The target is a nucleotidyltransferase family protein from Pseudovibrio: MKRATEEQLVEFLRELVVANPVLTELLATAERLELPDAWIVSGAIYQNVWNALLGYPQGYGIKDYDLIYFDGSDLSWEAEDAVIRRVEAATQAMNIPVEVRNQARVHLWFPERFGTCYPRLSSATQSLEFYASKTHAVAVARTPETGQIKVHAPFGLRAVFEMELVPNYRIDNKATHLEKSARLKRLWPPVKIVDW

Our starting binder is a nanobody, numbered sequentially along its chain: QWQLVESGGGLVQAGGSLRLSCTASGFTVSKTILGWYRQTAGNEREWVAFILRNYITIYADSVKGRFTISRDNAKNTVYLQMNSLKPEDTAVYYCAALKLRTGRYSWGQGTPVTVSS

Modelled complex:
């Protein structure tokens, strides 16, 4: 018996996204609002996989829906805030907290908030390379013409499907990794924490 | 309306084989994602294998190379062939189907499997 290939894991993830009405509605909303290079990322994606693997209800334990986009035409805080407000208005009926960030401007505020530099990005999904956990670095989007779910996972999906929390050693993130891992372990007990 | 009925469990010696069946009514197995799960006493239910609409199969690491999931569309049935069984495979085995667009699972009642050493 062969292990599932990365392509097979991608296909499984696509099917899980299609089966999730919250994720499909949020993707449709990002398309209607014409957000450039928009993706749902991180917790809402890999936790949806974990819920399926454990047979938990969809939405179990998922507190935040992270929507990223990339718009280099106006890097002002005001332009991002306007997008945040448009998404909040469009998702009001869904009764979920949606967090929205323009990945084109992260380098402008990241140093003041976290004390280290952050590279100027060229796409929304490039940001995933800098996530504190390799396991968290997963993104989905919908192709408008075909309706096909696009998947981007720079570190692959293996750790997600094996329920392993793997730190991104590229970044000094030990305290964050330990703290987030404890919460995730409590909510999804079979999760295996890889030490920093 | 969706019903799943598991069968084929029982007592088997280590190294032996069993074939579990999951017959669906109220829906077509080829148009859903179906999976097998198992649960031991005092533990969380764990995933065993999935079969996707496009025939892709995915297995948990603990059963890779020993278990095979398959589907017979004519009988509207999904199977789990379990070979080289170990005492650690002792569990109640459940079939489940994911209802697309609603995000809800339909569960069978379970079939117990005991592997003696």
């Amino acid at each position: 018996m062969k292990r599932a290939t990365e392509e097979q894991l991608v296909e499984f993830l696509r099917e899980l996204v299609v089966a999730n009405p919250v994720l499909t509605e949020l993707l449709a909303t990002a398309e209607r609002l014409e957000l450039p290079d928009a993706w749902i990322v991180s917790g809402a994606i890999y936790q949806n996989v974990w819920n399926a693997l454990l047979g938990y209800p969809q939405g179990y334990g998922i507190k935040d829906y992270d929507l990223i986009y990339f718009d280099g035409s106006d890097l002002s805080w005001e332009a991002e805030d306007a997008v945040i407000r448009r998404v909040e208005a469009a998702t009001q009926a869904m009764n979920i907290p949606v967090e929205v960030r323009n990945q084109a401007r992260v380098h402008l505020w990241f140093p003041e908030r976290f004390g280290t530099c952050y590279p100027r990005l060229s796409s929304a999904t490039q940001s995933l390379e800098f996530y504190a956990s390799k396991t968290h670095a997963v993104a989905v989007a919908r192709t408008p013409e075909t309706g096909q779910i696009k998947v981007h996972a720079p570190f692959g999906l293996r750790a997600v499907f094996e329920m392993e929390l793997v730190p991104n050693y590229r970044i000094d993130n030990k305290a964050t990794h330990l703290e987030k891992s404890a919460r995730l372990k409590r909510l999804w007990p079979p999760v295996k924490i890889v030490d920093w | 309306q969706w019903q799943l009925v598991e069968s084929g469990g029982g007592l088997v010696q280590a190294g032996g084989s069993l074939r579990l069946s999951c017959t669906a009514s109220g829906f077509t197995v080829s148009k859903t994602i179906l999976g097998w799960y198992r649960q031991t006493a005092g533990n969380e239910r764990e995933w065993v294998a999935f079969i996707l609409r496009n025939y892709i199969t995915i297995y948990a690491d603990s059963v890779k190379g020993r278990f095979t999931i398959s589907r017979d569309n004519a009988k509207n049935t999904v199977y789990l062939q379990m070979n080289s069984l170990k005492p650690e495979d002792t569990a109640v085995y459940y079939c489940a189907a994911l209802k697309l667009r609603t995000g809800r699972y339909s569960w069978g009642q379970g079939t117990p499997v005991t592997v003696s050493s």

Every structure and binding outcome here is predicted by computation, not measured.

Swapped into the starting design, our first incumbent, I33E+R53Y sharply impairs predicted binding. Originally, the binder's I33 in CDR1 rests against the target's helical E15, and its R53 in CDR2 forms a salt bridge to the same glutamate. The candidate cannot be placed reliably. Removing a positive charge while adding a negative one beside E15 is a plausible cause.

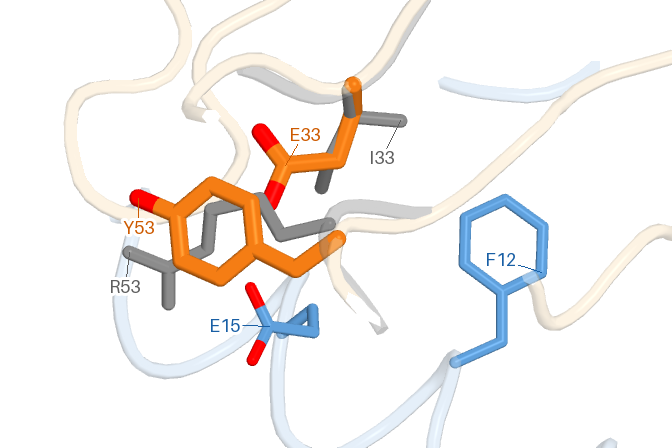
I33E+R53Y on the earlier pose near target F12 and E15, with old side chains gray, new ones orange and target residues blue. These views use one predicted model apiece and draw its polar contacts as dashes; the text goes by what most predictions agree on, which may be fewer bonds.

With L52M+N54W in place, predicted binding is weaker than the incumbent's. Binder L52 had touched target E11 and F12, and binder N54 had hydrogen-bonded to E11. Again no dependable pose emerges, so crowding in CDR2 is only a guess.

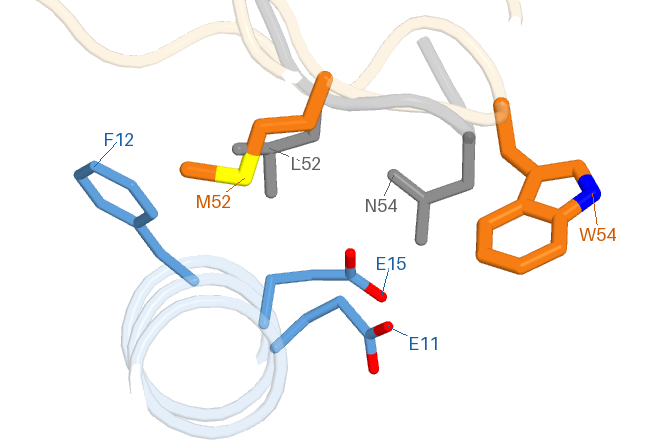
L52M+N54W on the earlier pose, near target E11, F12 and E15.

L52S: a far better binder, by prediction. Serine gives up target E11 but stays against F12. Binder I33 now reaches target F12 and L16, and binder F50 reaches target A52, although the framework's W47 loses a backbone hydrogen bond. A smaller side chain probably lets its neighbors settle onto the helix. This becomes the incumbent.

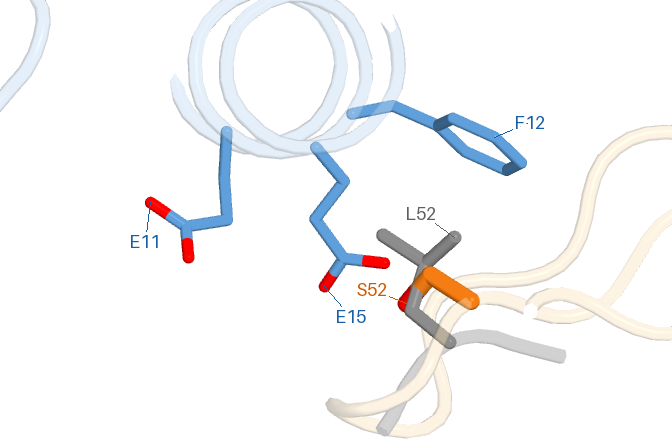
L52S beside target E11, F12 and E15.

Added to that design, I56V+Y105R boosts modelled binding, and we carry both forward. Valine keeps target Q8 and trades E11 for F12, a more natural hydrophobic partner. Arginine, like the tyrosine before it, hydrogen-bonds to the target's A52 backbone and touches its G55. The framework loses one hydrogen bond, but its Y37 gains another to target L53, and its W47 meets target L54 and M163. Either mutation could be responsible.

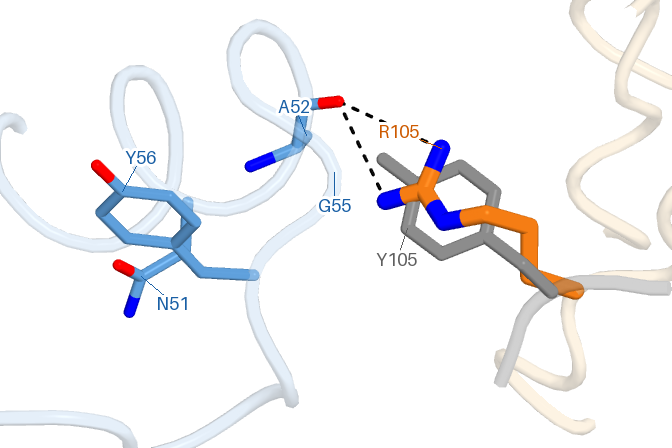
Y105R with target N51, A52, G55 and Y56.

With I51K in place, computed binding is far weaker. Both residues only graze target F12, so direct contacts explain little. Lysine may unsettle CDR2: elsewhere, binder W47 loses target L54, and binder K64 approaches the like-charged target R3.

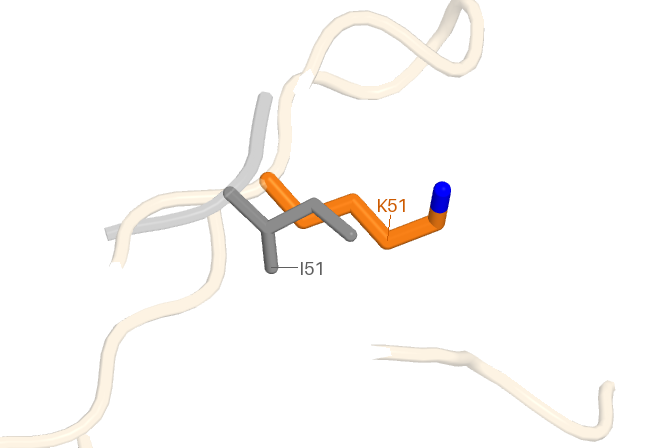
I51K, with no target residue close enough to draw.

L100R: a much worse binder in the prediction. This CDR3 side chain moves from target A19 to V18, and binder R101 loses its backbone hydrogen bond to V18. Arginine seems to disturb how this version of the loop sits.

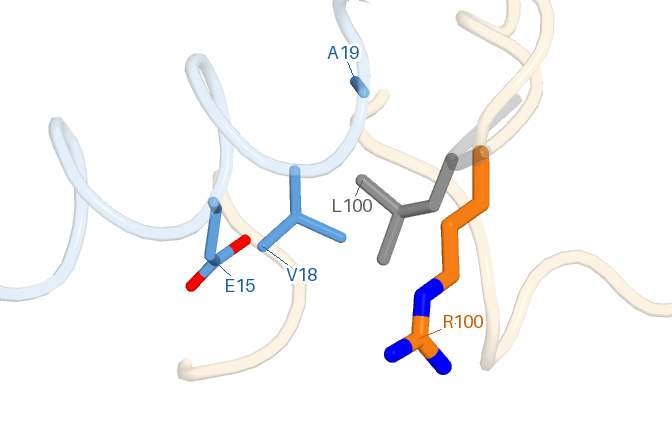
L100R near target E15, V18 and A19.

Introduced into the incumbent, R53L+T102W impairs expected binding. Leucine preserves arginine's packing and backbone hydrogen bond with target E15, while tryptophan loses threonine's faint touch on target A19 and P21. Lost charge attraction to E15 may matter, but the contacts don't settle it.

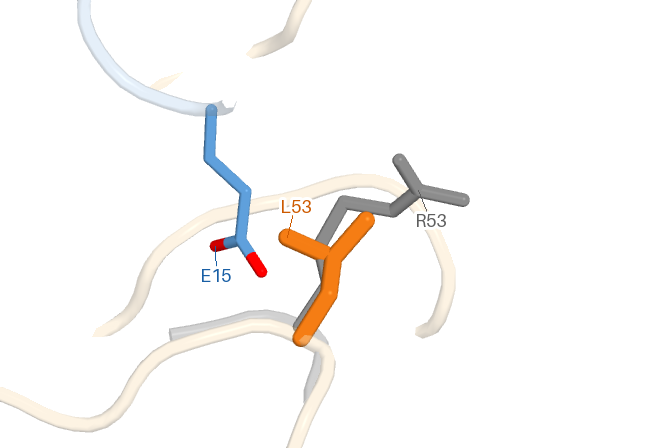
R53L beside target E15.

With I33S+V56M+L100K+R105Y in place, predicted binding is far weaker, and the pose shifts. Serine merely brushes target E15, where isoleucine had covered F12, E15 and L16. Methionine trades target Q8 for E11, lysine gains a hydrogen bond to target V18, and tyrosine loses the one to target A52. Lost hydrophobic packing at binder position 33 is one suspect among several.

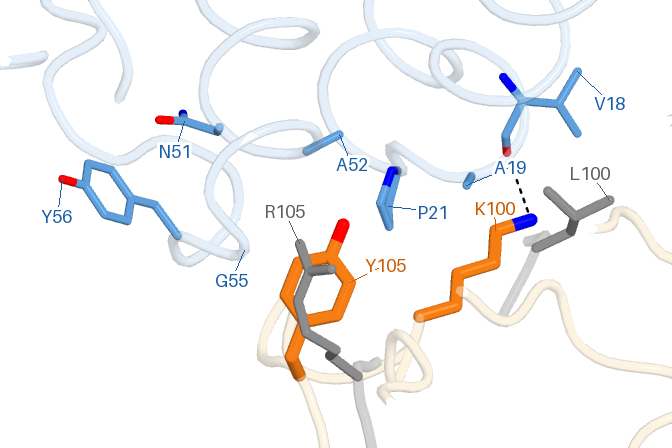
L100K+R105Y among target V18, A19, A52 and G55.

R101Y+R104E: a better predicted binder, and our new incumbent. Tyrosine retains the backbone hydrogen bond to target V18 and adds packing against that valine, which suits an aromatic ring. Binder position 104 has no lasting contact either way. The packing is an attractive explanation, though the pair also makes CDR3 less positive.

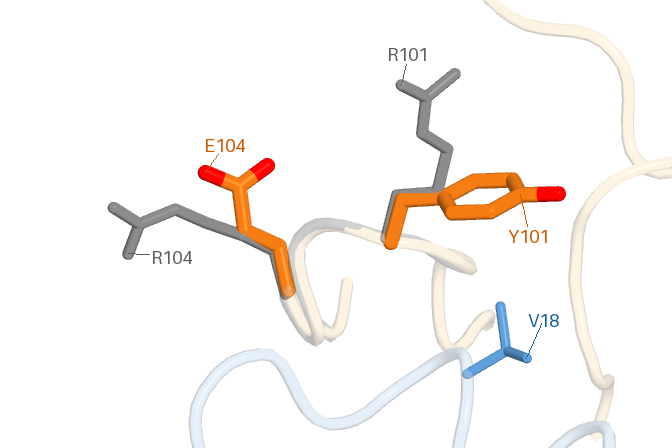
R101Y+R104E near target V18.

Swapped into this incumbent, I58L impairs modelled binding. Leucine keeps target F12 and F161 and even adds L9. However, binder I33 loses target F12, and binder Y37 loses its hydrogen bond to target L53 and its packing with L54. Different branching apparently buys a local contact at a cost elsewhere.

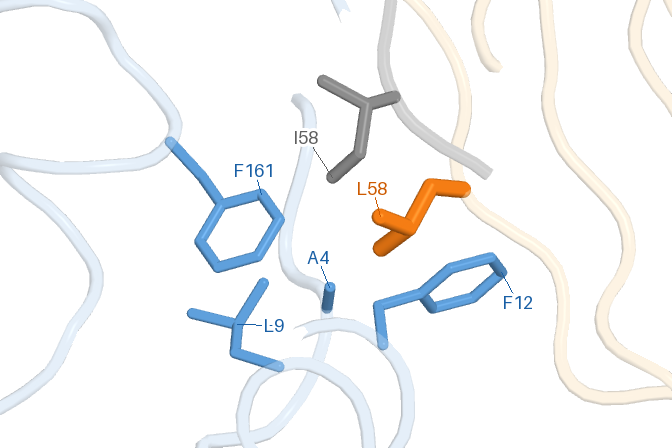
I58L among target A4, L9, F12 and F161.

With L98I+K99D in place, computed binding is far weaker. Isoleucine lets go of target A19, which binder position 99 only skims before and after. Binder Y101 also loses both its hydrogen bond and its packing with target V18, suggesting that CDR3 has loosened.

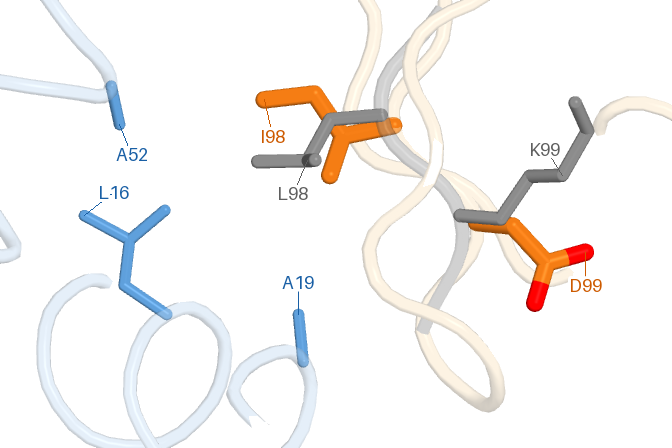
L98I+K99D near target L16, A19 and A52.

K99R+R105Q: a far worse binder, as modelled. Binder position 99 remains marginal, but glutamine drops the hydrogen bond to the target's A52 backbone, perhaps because it is too short. Framework contacts to target L53 and M163 suffer too.

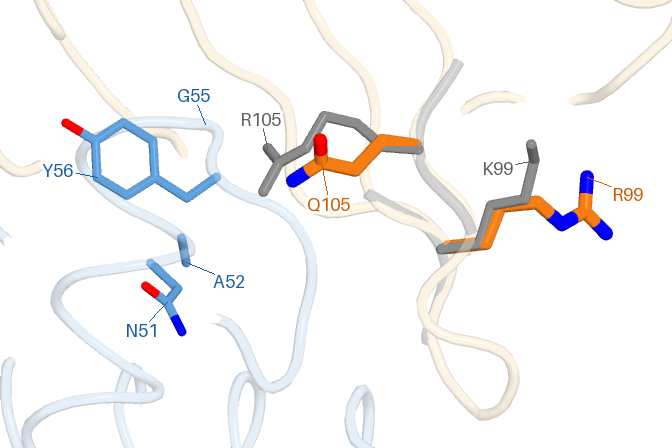
K99R+R105Q with target N51, A52, G55 and Y56.

Retried in the present incumbent, L100R greatly impairs predicted binding. Leucine had lain against target E15 and A19, and arginine exchanges both for V18. As before, the surrounding loop seems not to compensate.

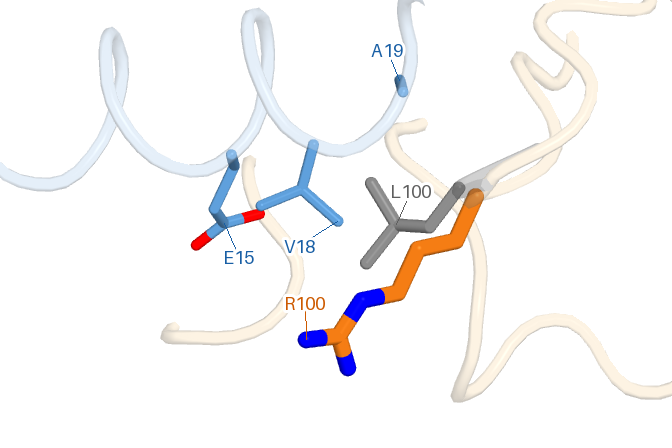
L100R beside target E15, V18 and A19.

With S52K in place, expected binding is far weaker. Serine had fitted against target F12, and with lysine there is no trustworthy pose. That supports the idea of a tight space, ill suited to a long, charged side chain.

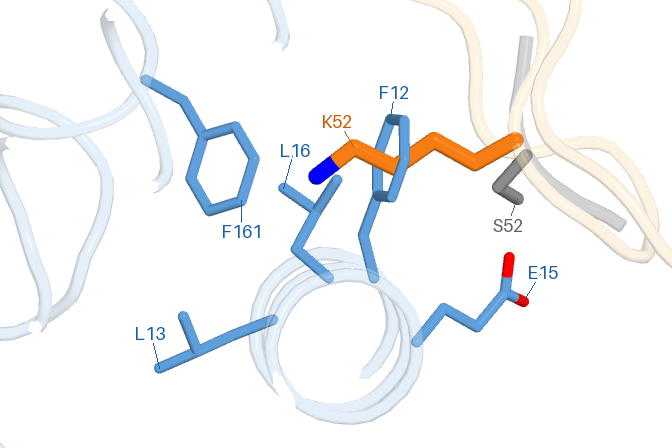
S52K on the earlier pose, near target F12, E15 and L16.

S30R+L100R: a much worse predicted binder. Binder position 30 makes no stable contact with either side chain, while R100 again leaves target E15 and A19 for V18. The extra arginine offers no rescue.

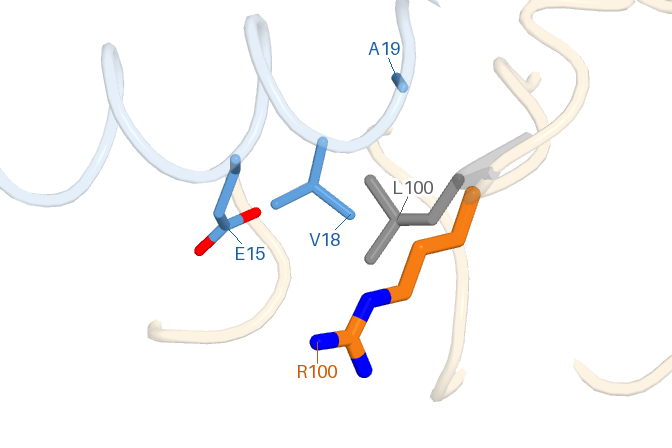
L100R with target E15, V18 and A19.

Swapped into the incumbent, K31E+N54S+K99D+L100R boosts predicted binding, and all four stay. Serine hydrogen-bonds to target E15, where asparagine had bonded to E11. Binder R100 now pairs backbone to backbone with target A19, although binder L98 loses A19 and binder Y101 loses its bond to target V18. The binder's positions 31 and 99 still make little or no contact. L100R hurt alone, and K99D belonged to a losing pair, so context evidently matters. The loops may rearrange together, but no single mutation earns the credit.

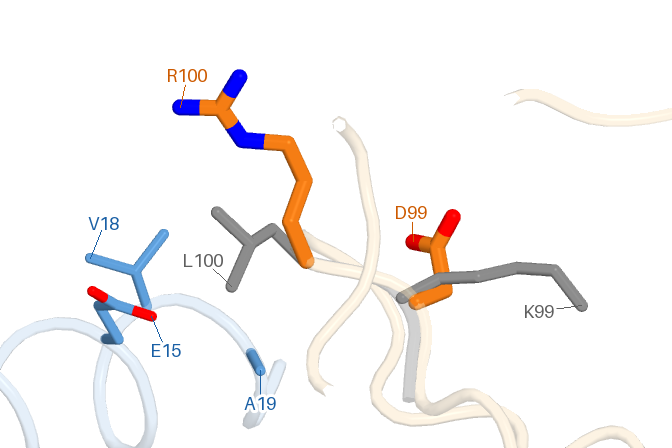
K99D+L100R near target E15, V18 and A19.

That candidate is the best overall, with far stronger predicted binding than the start: QWQLVESGGGLVQAGGSLRLSCTASGFTVSETILGWYRQTAGNEREWVAFISRSYVTIYADSVKGRFTISRDNAKNTVYLQMNSLKPEDTAVYYCAALDRYTGERSWGQGTPVTVSS

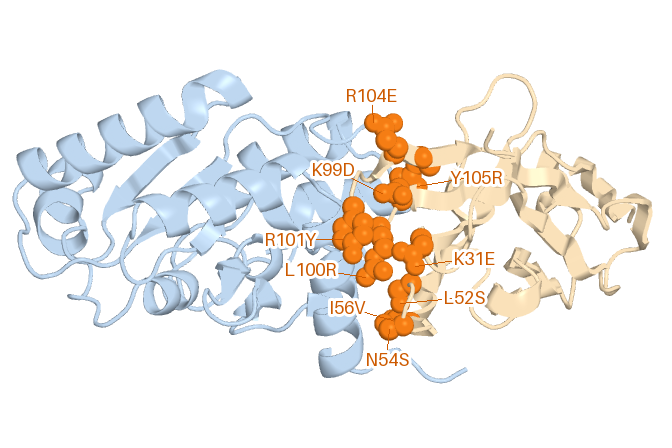
The final complex, with the target pale blue, the binder pale orange and mutated side chains as orange spheres.

So what does this target want? The predictions favor hydrophobic side chains around its F12, supplied by binder I33, F50, V56 and I58, with a small serine at 52, the clearest single gain. Beside target E15, they favor binder R53 and a hydrogen-bonding serine at 54.

Along the target's A52 to G55, they favor the framework aromatics Y37, W47 and W107, plus a long hydrogen-bond donor at binder position 105. At target V18 and A19, they favor CDR3 backbone hydrogen bonds and packing from binder Y101.

In the binder, they disfavor lysine at 51 or 52, leucine at 58 and, on evidence from combinations only, polar residues at 33. At 100 they prefer leucine to arginine as a lone choice, and accept arginine only in the company of E31, S54 and D99.